# Substitutions in an antibody against an Omnitrophota RNA-binding protein

The binder covers a largely helical surface of an RNA-binding protein from unclassified Candidatus Omnitrophota, where nonpolar side chains lie among lysines and arginine. All structures and binding effects here are computational predictions, not measurements.

Target: MKIVFMDNIKDVVNQVIEKISIKQPFDQGKIERIWRNVLNEQELKHTSIDGISEGNLSVIVDSPAWLYQMKIKKNRILERMTDELPDIKSIVFRIGKIK

Starting antibody Fv: VH: EVQLQQSGPGLVKPSQTLSLTCAISGDSISSTLSIWNWIRQSPSRGLEWLGRTFTPSNLGNDYAVSVKSRITINPDTSKNQFSLQLNSVTPEDTAVYYCARFDLLISGGREGFGIAVWGQGTMVTVSS VL: QAVVTQPASVSGSPGQSITISCTGTSSDIRYDDISSWYQQHPGKAPKLIIYEGNNRPSGISYRFSGSKSGNTASLTISGLQAEDEANYYCSSLDEEISFGGGTKVTVL

In silico complex, binder last:
């Protein structure tokens, strides 16, 4: 993936964010099971559920190439997710480290 | 600075194959993972994405459903270029054709995708 | 048919602000699907001016800004100038790239 930096590099993957911003995921286990059912093995290896807030499912992706791949598949994935999780409105992808 | 230079015939007869080439200068097609696109523009349909290919990794090609049965996009890494073939053309394929690179852009800590590099355009008329 | 729609034309006087809307044509289109704006002067290739909602590539004037609400994205041009007279296209990213029909901006 060609990466064009338009500005100063801001550390958007802040180690403080990874350490502190853990959403309270009372039903995250269900979301993760459905995620595993919707994605193939390669997609699962390169993504991680970060949380859900106000119907926005946050997903970490580990590379620019996988960010692109997931963005172009987003609506298909979302349709399959909403079959079992009707409260999900959108999926937001961010680059970061996968645990 | 990356530049895209297009070449190919401007007049094609109905039922023939439209062939265009996009030459890349200022960068190598195979230096990093890159996404190469063909887009066309006509007064009746506006801007229309046709398809994309990936280099150097073979991630397969994606084509617009409207042309999928007739289109082929091929990279040629030895010539630092990529091509468009559109078979069985009709007058409705008359358009300005652009090659373009789809980039991941990062500004102010926000990443996003856009088509930041475009070829100069090639007017192709399909007429008998 | 285009997945997104734009008005055919918008006009304004020098120094004014104008806004161009870009709306998804299906209730299933999410706001983050409408991502980019392109400016095209006659005889030229399109030029990227906004990506992913409100991000400007280097060299693009602060007079250009984007916003999103629901399934509608908007491009605002403040301090309208003669060189802003052009066609403007929004685009969405799904498995295909879709472009709006274009909006002709006229500077009166």
């Amino acid at each position: 993936m060609k990466i064009v930096f338009m500005d100063n590099i801001k550390d958007v993957v802040n180690q403080v964010i990874e350490k502190i911003s853990i959403k309270q995921p009372f039903d995250q286990g269900k979301i993760e099971r459905i995620w595993r059912n919707v994605l193939n093995e390669q997609e699962l290896k390169h993504t991680s559920i970060d949380g859900i807030s106000e119907g926005n499912l946050s997903v970490i992706v580990d590379s620019p190439a996988w960010l692109y791949q997931m963005k172009i598949k987003k609506n298909r994935i979302l349709e399959r997710m909403t079959d079992e999780l009707p409260d999900i409105k959108s999926i937001v992808f961010r680059i970061g480290k996968i645990k | 600075e990356v530049q895209l230079q297009q070449s190919g015939p401007g007049l094609v007869k109905p039922s023939q194959t439209l062939s265009l080439t996009c030459a890349i200068s200022g960068d190598s097609i195979s230096s990093t993972l890159s996404i190469w696109n063909w887009i066309r523009q006509s007064p009746s349909r506006g801007l229309e994405w046709l398809g994309r290919t990936f280099t150097p990794s073979n991630l397969g090609n994606d084509y617009a459903v409207s042309v999928k049965s007739r289109i082929t996009i091929n990279p040629d890494t030895s010539k630092n270029q990529f091509s468009l073939q559109l078979n069985s053309v009709t007058p409705e394929d008359t358009a300005v054709y652009y090659c373009a690179r789809f980039d991941l852009l990062i500004s102010g800590g926000r990443e996003g995708f856009g088509i930041a590099v475009w070829g100069q355009g090639t007017m192709v008329t399909v007429s008998s | 048919q285009a997945v997104v729609t734009q008005p055919a034309s918008v006009s304004g006087s020098p120094g004014q602000s104008i806004t161009i809307s870009c709306t998804g044509t299906s209730s299933d289109i999410r706001y983050d699907d409408i991502s980019s704006w392109y400016q095209q002067h006659p005889g030229k290739a399109p030029k990227l001016i906004i990506y992913e909602g409100n991000n400007r590539p280097s060299g693009i004037s602060y007079r250009f800004s984007g916003s999103k609400s629901g399934n509608t994205a908007s491009l605002t041009i403040s301090g309208l100038q003669a060189e802003d007279e052009a066609n403007y296209y929004c685009s969405s990213l799904d498995e295909e790239i879709s472009f709006g029909g274009g909006t002709k901006v006229t500077v009166l």

Binder residues are marked HC (heavy chain) or LC (light chain) and numbered sequentially along each chain; unmarked residues are the target's. Each trial is compared with the working design, the best so far.

## HC F113V

Problem: What does HC F113V do in CDR-H3?

Solution: It is predicted to weaken binding. HC Phe113 touches Met1, Leu67, Tyr68 and Lys71, a span probably too wide for valine. The variant cannot be placed reliably, so this explanation is tentative.

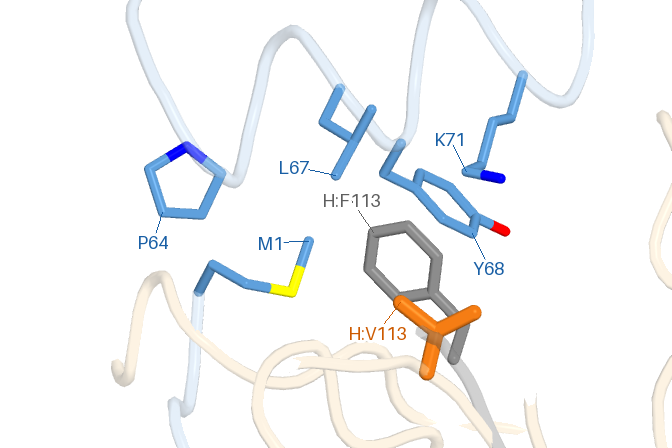
HC F113V overlaid on the earlier pose near Leu67, Tyr68 and Lys71, with the old side chain gray, the new orange and target residues blue. In every panel, a dashed line is a polar contact in that particular model; only those that persist from model to model count as bonds in the text.

## HC L33K and HC G109P

Problem: How do HC L33K and HC G109P fare?

Solution: Predicted affinity holds about level, and neither is kept. HC Leu33 meets Met1 and Ala65, whereas lysine only grazes Pro64. HC position 109 makes no lasting contact either way. The binder moves, bringing HC Leu59 against Trp66, which may compensate.

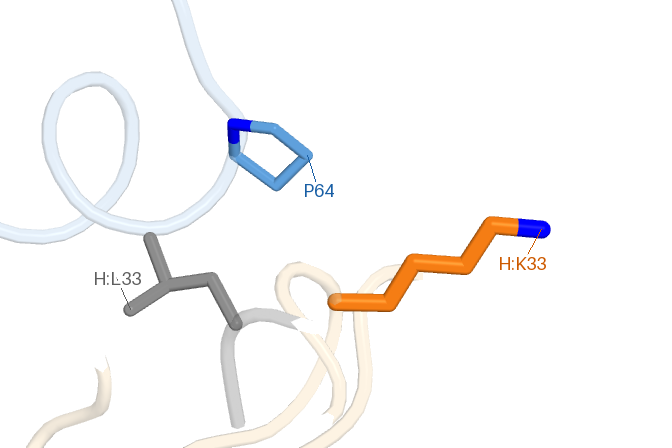
HC L33K near Pro64, with the old binder overlaid on the new pose.

## HC D27P and HC L105F

Problem: What follows from HC D27P with HC L105F?

Solution: Predicted binding hardly changes, so the working design stands. The binder resettles without HC Asp27's salt bridge to Lys2 or HC Leu105's contact with Val4, suggesting that the target's N-terminus contributes little.

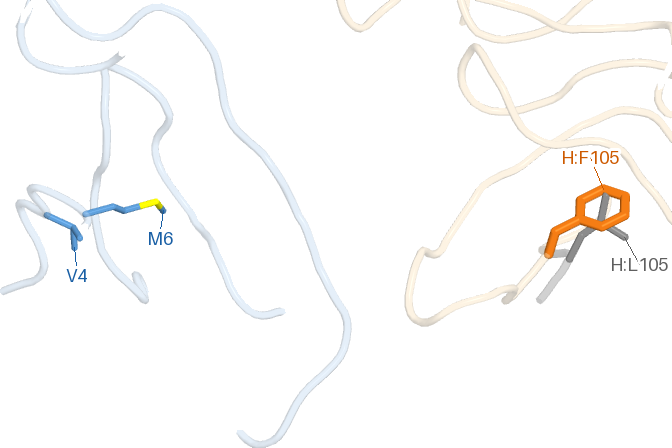
HC L105F near Val4 and Met6.

## HC D103E

Problem: Does HC D103E alter binding?

Solution: Predicted affinity is essentially unchanged, and the substitution is dropped. HC Asp103 only brushes Lys2, and the longer glutamate finds no stable partner as the binder shifts.

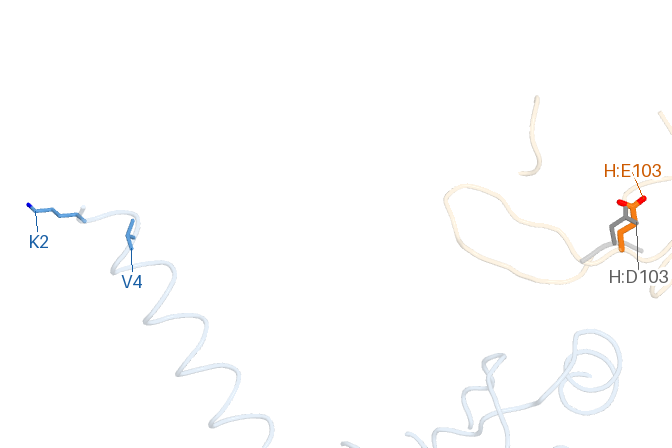
HC D103E near Lys2 and Val4.

## HC F102L and HC E111Y

Problem: What happens with HC F102L and HC E111Y?

Solution: The pair is predicted to strengthen binding and joins the working design. HC Leu102 retains the Tyr68 contact. HC Glu111 hydrogen-bonds to Ile95's backbone, while tyrosine lies against Leu67 and Ile95 in an adjusted pose. Added nonpolar burial may help, but neither substitution is tested alone.

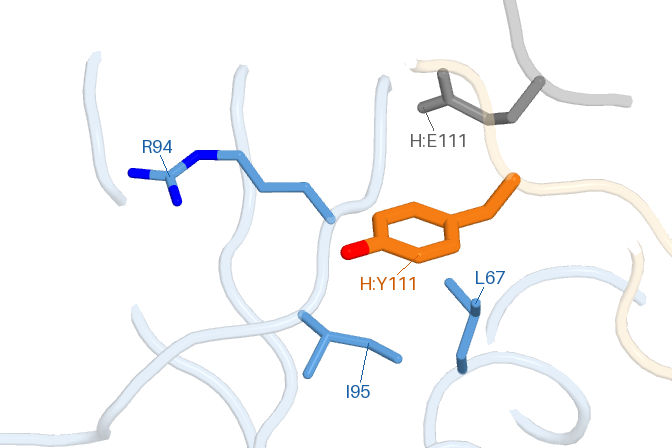
HC E111Y near Leu67, Arg94 and Ile95.

## LC L93R

Problem: How does LC L93R affect CDR-L3's fit?

Solution: Predicted affinity falls, so it is discarded. Arginine keeps leucine's contacts with Tyr68 and Ile72 but brings positive charge close to Lys71, probably causing repulsion.

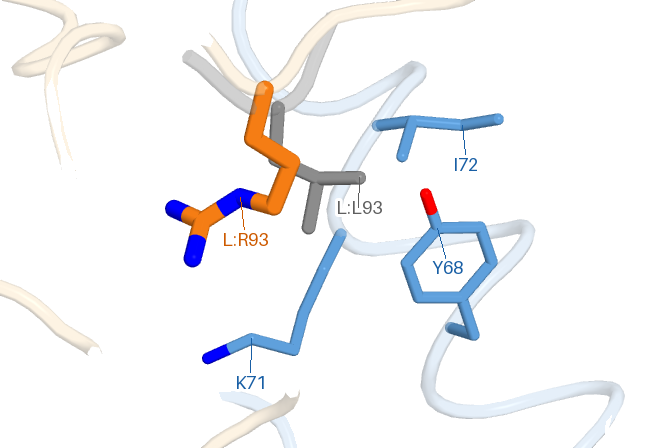
LC L93R near Tyr68, Lys71 and Ile72.

## LC L93V

Problem: And LC L93V at the same position?

Solution: Predicted affinity rises, and valine enters the working design. It gives up Tyr68 but keeps Ile72, while HC Leu59 gains Gln69. A smaller, uncharged side chain may let the surfaces settle together.

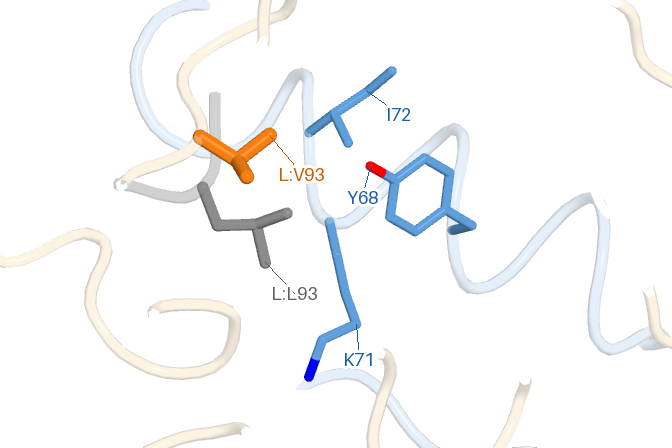
LC L93V near Tyr68, Lys71 and Ile72.

## HC F113M and LC I34W

Problem: What comes of HC F113M with LC I34W?

Solution: They are predicted to weaken binding greatly and are dropped. Methionine trades Leu67 and Lys71 for Ile72, while tryptophan still touches Lys71. The binder moves, and HC Phe54 loses Gln69. Either the missing phenyl ring or tryptophan's bulk could be responsible.

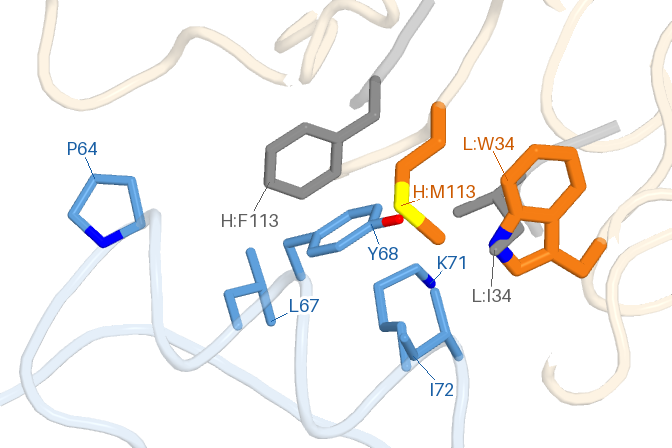
HC F113M and LC I34W near Leu67, Tyr68, Lys71 and Ile72.

## HC Y111D

Problem: What is the effect of HC Y111D?

Solution: It is predicted to weaken binding, so tyrosine stays. The Leu67 and Ile95 contacts disappear, along with a hydrogen bond to Ile95's backbone. Short, charged aspartate seems ill suited to this nonpolar patch.

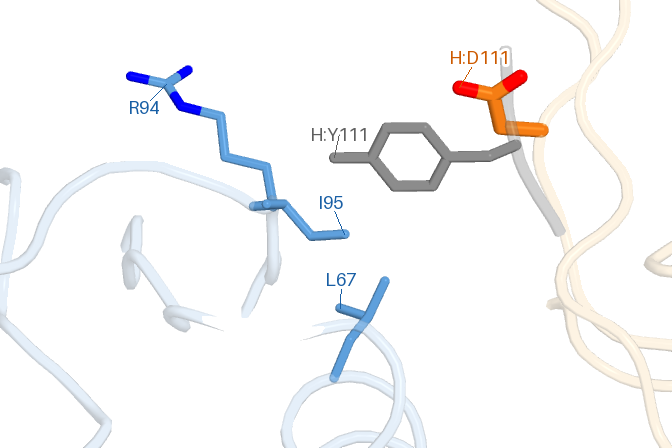
HC Y111D near Leu67, Arg94 and Ile95.

## HC F54L and HC Y111N

Problem: How do HC F54L and HC Y111N compare?

Solution: Predicted affinity falls sharply, and both are discarded. Leucine keeps Tyr68 but loses Gln69. Asparagine leaves Ile95 and hydrogen-bonds to Lys71 and Phe93's backbone. As the binder moves, HC Leu102 loses Tyr68 and HC Phe113 loses Leu67; the new hydrogen bonds apparently cannot offset the lost packing.

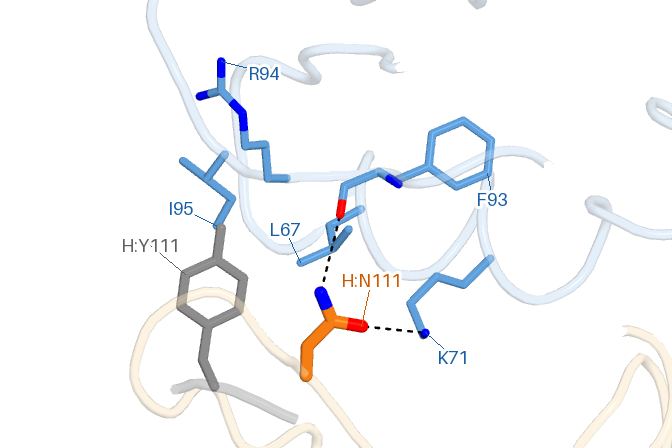
HC Y111N near Leu67, Lys71, Phe93 and Ile95.

## LC Y31Q

Problem: What does LC Y31Q do in CDR-L1?

Solution: Predicted affinity falls, so it is not kept. Neither side chain touches the target consistently, leaving no direct explanation. LC Val93 loses Ile72, hinting at an indirect effect.

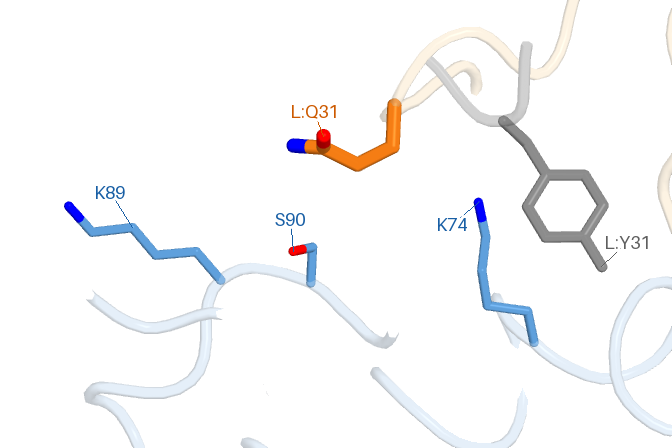
LC Y31Q near Lys74, Lys89 and Ser90, with the old binder overlaid on the new pose.

## HC F113L and LC Y31N

Problem: What results from HC F113L with LC Y31N?

Solution: A large drop in predicted affinity rules them out. Leucine holds Tyr68 and Lys71 but misses Leu67. Asparagine reaches Asn75, while the repositioned HC Leu59 leaves Trp66. Both substitutions remove aromatic rings, and either could matter.

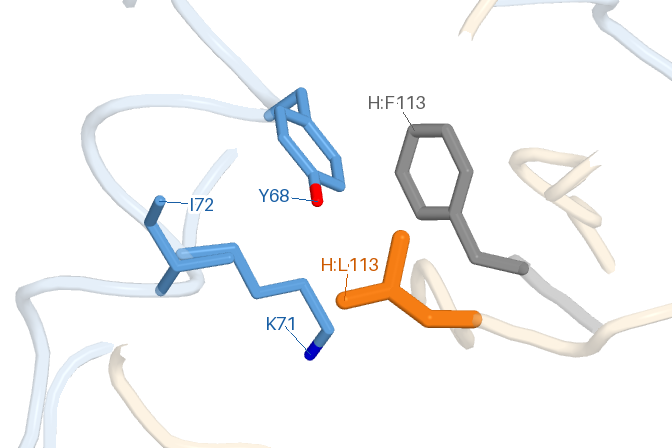
HC F113L near Tyr68, Lys71 and Ile72, with the old binder overlaid on the new pose.

## HC R52D and HC Y111F

Problem: How does the binder respond to HC R52D and HC Y111F?

Solution: They are predicted to weaken binding severely and are discarded. HC Arg52 lies along Tyr68, and aspartate shortens it and reverses its charge. Phenylalanine lacks the hydroxyl that may link HC Tyr111 to Ile95's backbone. With no dependable model of the complex, the cause is uncertain.

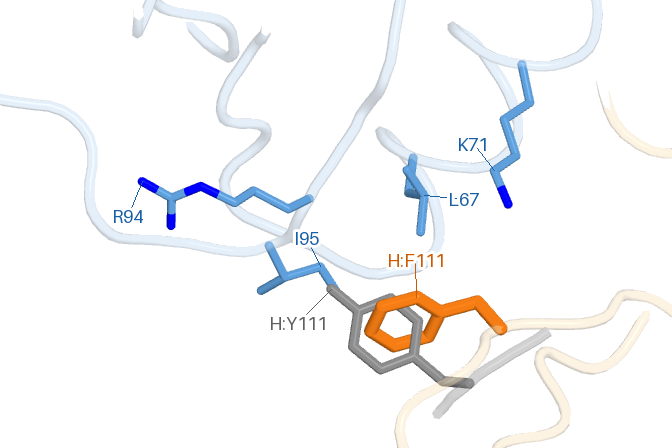
HC Y111F near Leu67, Lys71 and Ile95.

## HC L33F and LC I34L

Problem: What do HC L33F and LC I34L bring?

Solution: Predicted affinity rises sharply, and both join the working design. Phenylalanine extends the Pro64 contact to Ala65. LC Leu34 reaches Tyr68 and Ile72 as well as Lys71. LC Tyr31 now touches Leu78 and forms a backbone hydrogen bond with Lys74, while HC Phe113 swaps Lys71 for Pro64. Better nonpolar fit along the helix is a plausible cause, though the two contributions cannot be separated.

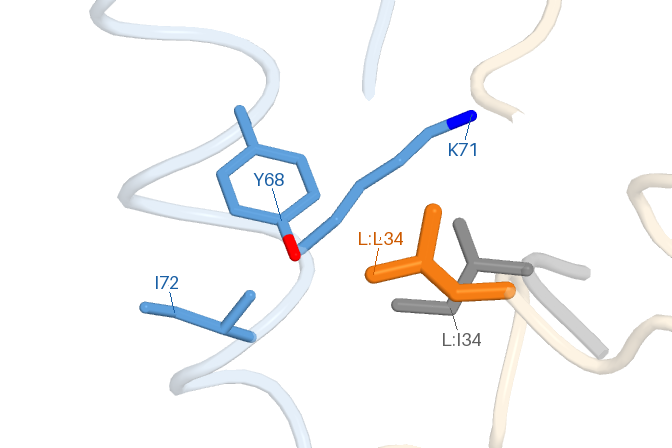
LC I34L near Tyr68, Lys71 and Ile72.

## HC I35V and LC D94G

Problem: What happens with HC I35V and LC D94G?

Solution: They are predicted to weaken binding and are dropped. Valine still meets Tyr68, but glycine gives up Asn75 and only skims Ile72. LC Tyr31's bond to Lys74 also goes. Trimming these side chains may loosen the fit.

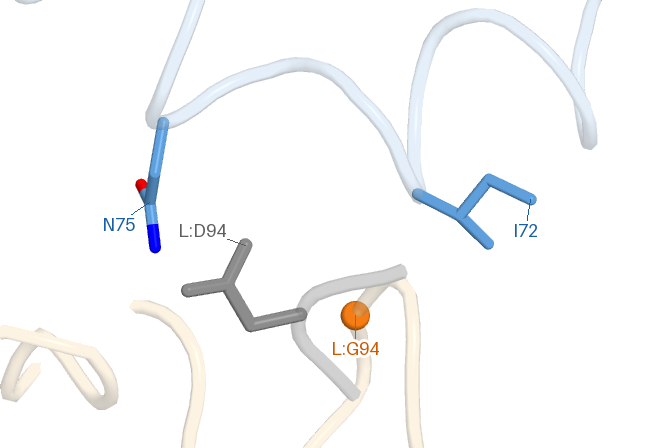
LC D94G near Ile72 and Asn75.

## HC F54G and LC D94E

Problem: How do HC F54G and LC D94E fare?

Solution: Predicted affinity falls steeply, and neither stays. Glutamate adds a hydrogen bond to Asn75, but glycine loses Tyr68, as does HC Arg52. Uncovering that ring may outweigh the polar gain.

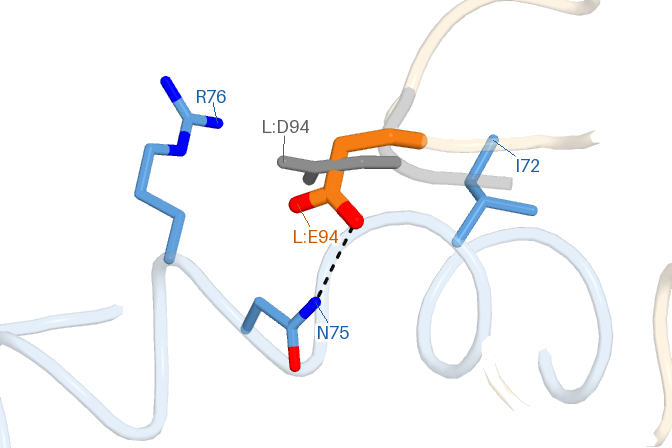
LC D94E near Ile72, Asn75 and Arg76.

## LC Y31L and LC D94R

Problem: What follows from LC Y31L with LC D94R?

Solution: The pair is predicted to weaken binding greatly and is discarded. Leucine loses tyrosine's contacts with Lys74, Leu78 and Ser90. Arginine scarcely reaches Ile72 and Asn75, and its charge may suit this basic surface poorly.

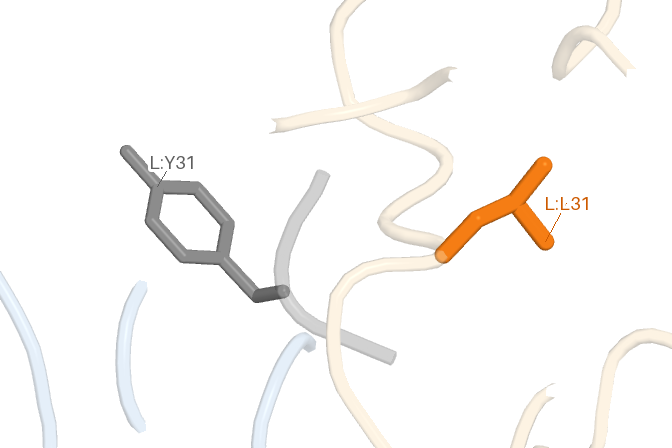
LC Y31L, with the old binder overlaid on the new pose and no target residue close enough to draw.

## The final design

The best design overall carries HC L33F, HC F102L, HC E111Y, LC I34L and LC L93V. It is predicted to bind far more strongly than the start, with a confidently modelled interface.

Final sequence: VH: EVQLQQSGPGLVKPSQTLSLTCAISGDSISSTFSIWNWIRQSPSRGLEWLGRTFTPSNLGNDYAVSVKSRITINPDTSKNQFSLQLNSVTPEDTAVYYCARLDLLISGGRYGFGIAVWGQGTMVTVSS VL: QAVVTQPASVSGSPGQSITISCTGTSSDIRYDDLSSWYQQHPGKAPKLIIYEGNNRPSGISYRFSGSKSGNTASLTISGLQAEDEANYYCSSVDEEISFGGGTKVTVL

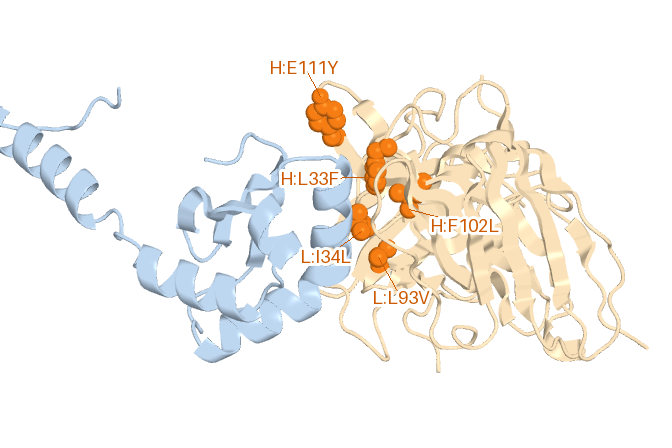
The final complex, with the target pale blue, the binder pale orange and the substituted side chains as orange spheres.

## What this target wants

The predictions favor covering the helical stretch from Pro64 to Leu78; the starting N-terminal contacts are absent from the final interface. Tyr68 is central, surrounded by HC Ile35, HC Arg52, HC Phe54, HC Leu102, HC Phe113 and LC Leu34.

They favor aromatic rings at HC positions 33, 54 and 113 and LC position 31, although much of that evidence comes from paired substitutions. Tyrosine is also preferred at HC position 111, despite making no steady contact in the final model. Beside Ile72, modest nonpolar side chains such as LC Leu34 and LC Val93 fit well.

Acidic residues complement the basic ones, with LC Glu52 pairing with Lys71, LC Asp33 with Lys74 and LC Glu95 with Arg76. The predictions argue against positive charge near Lys71, shrinking HC Phe113, and trading aromatic packing for small polar side chains.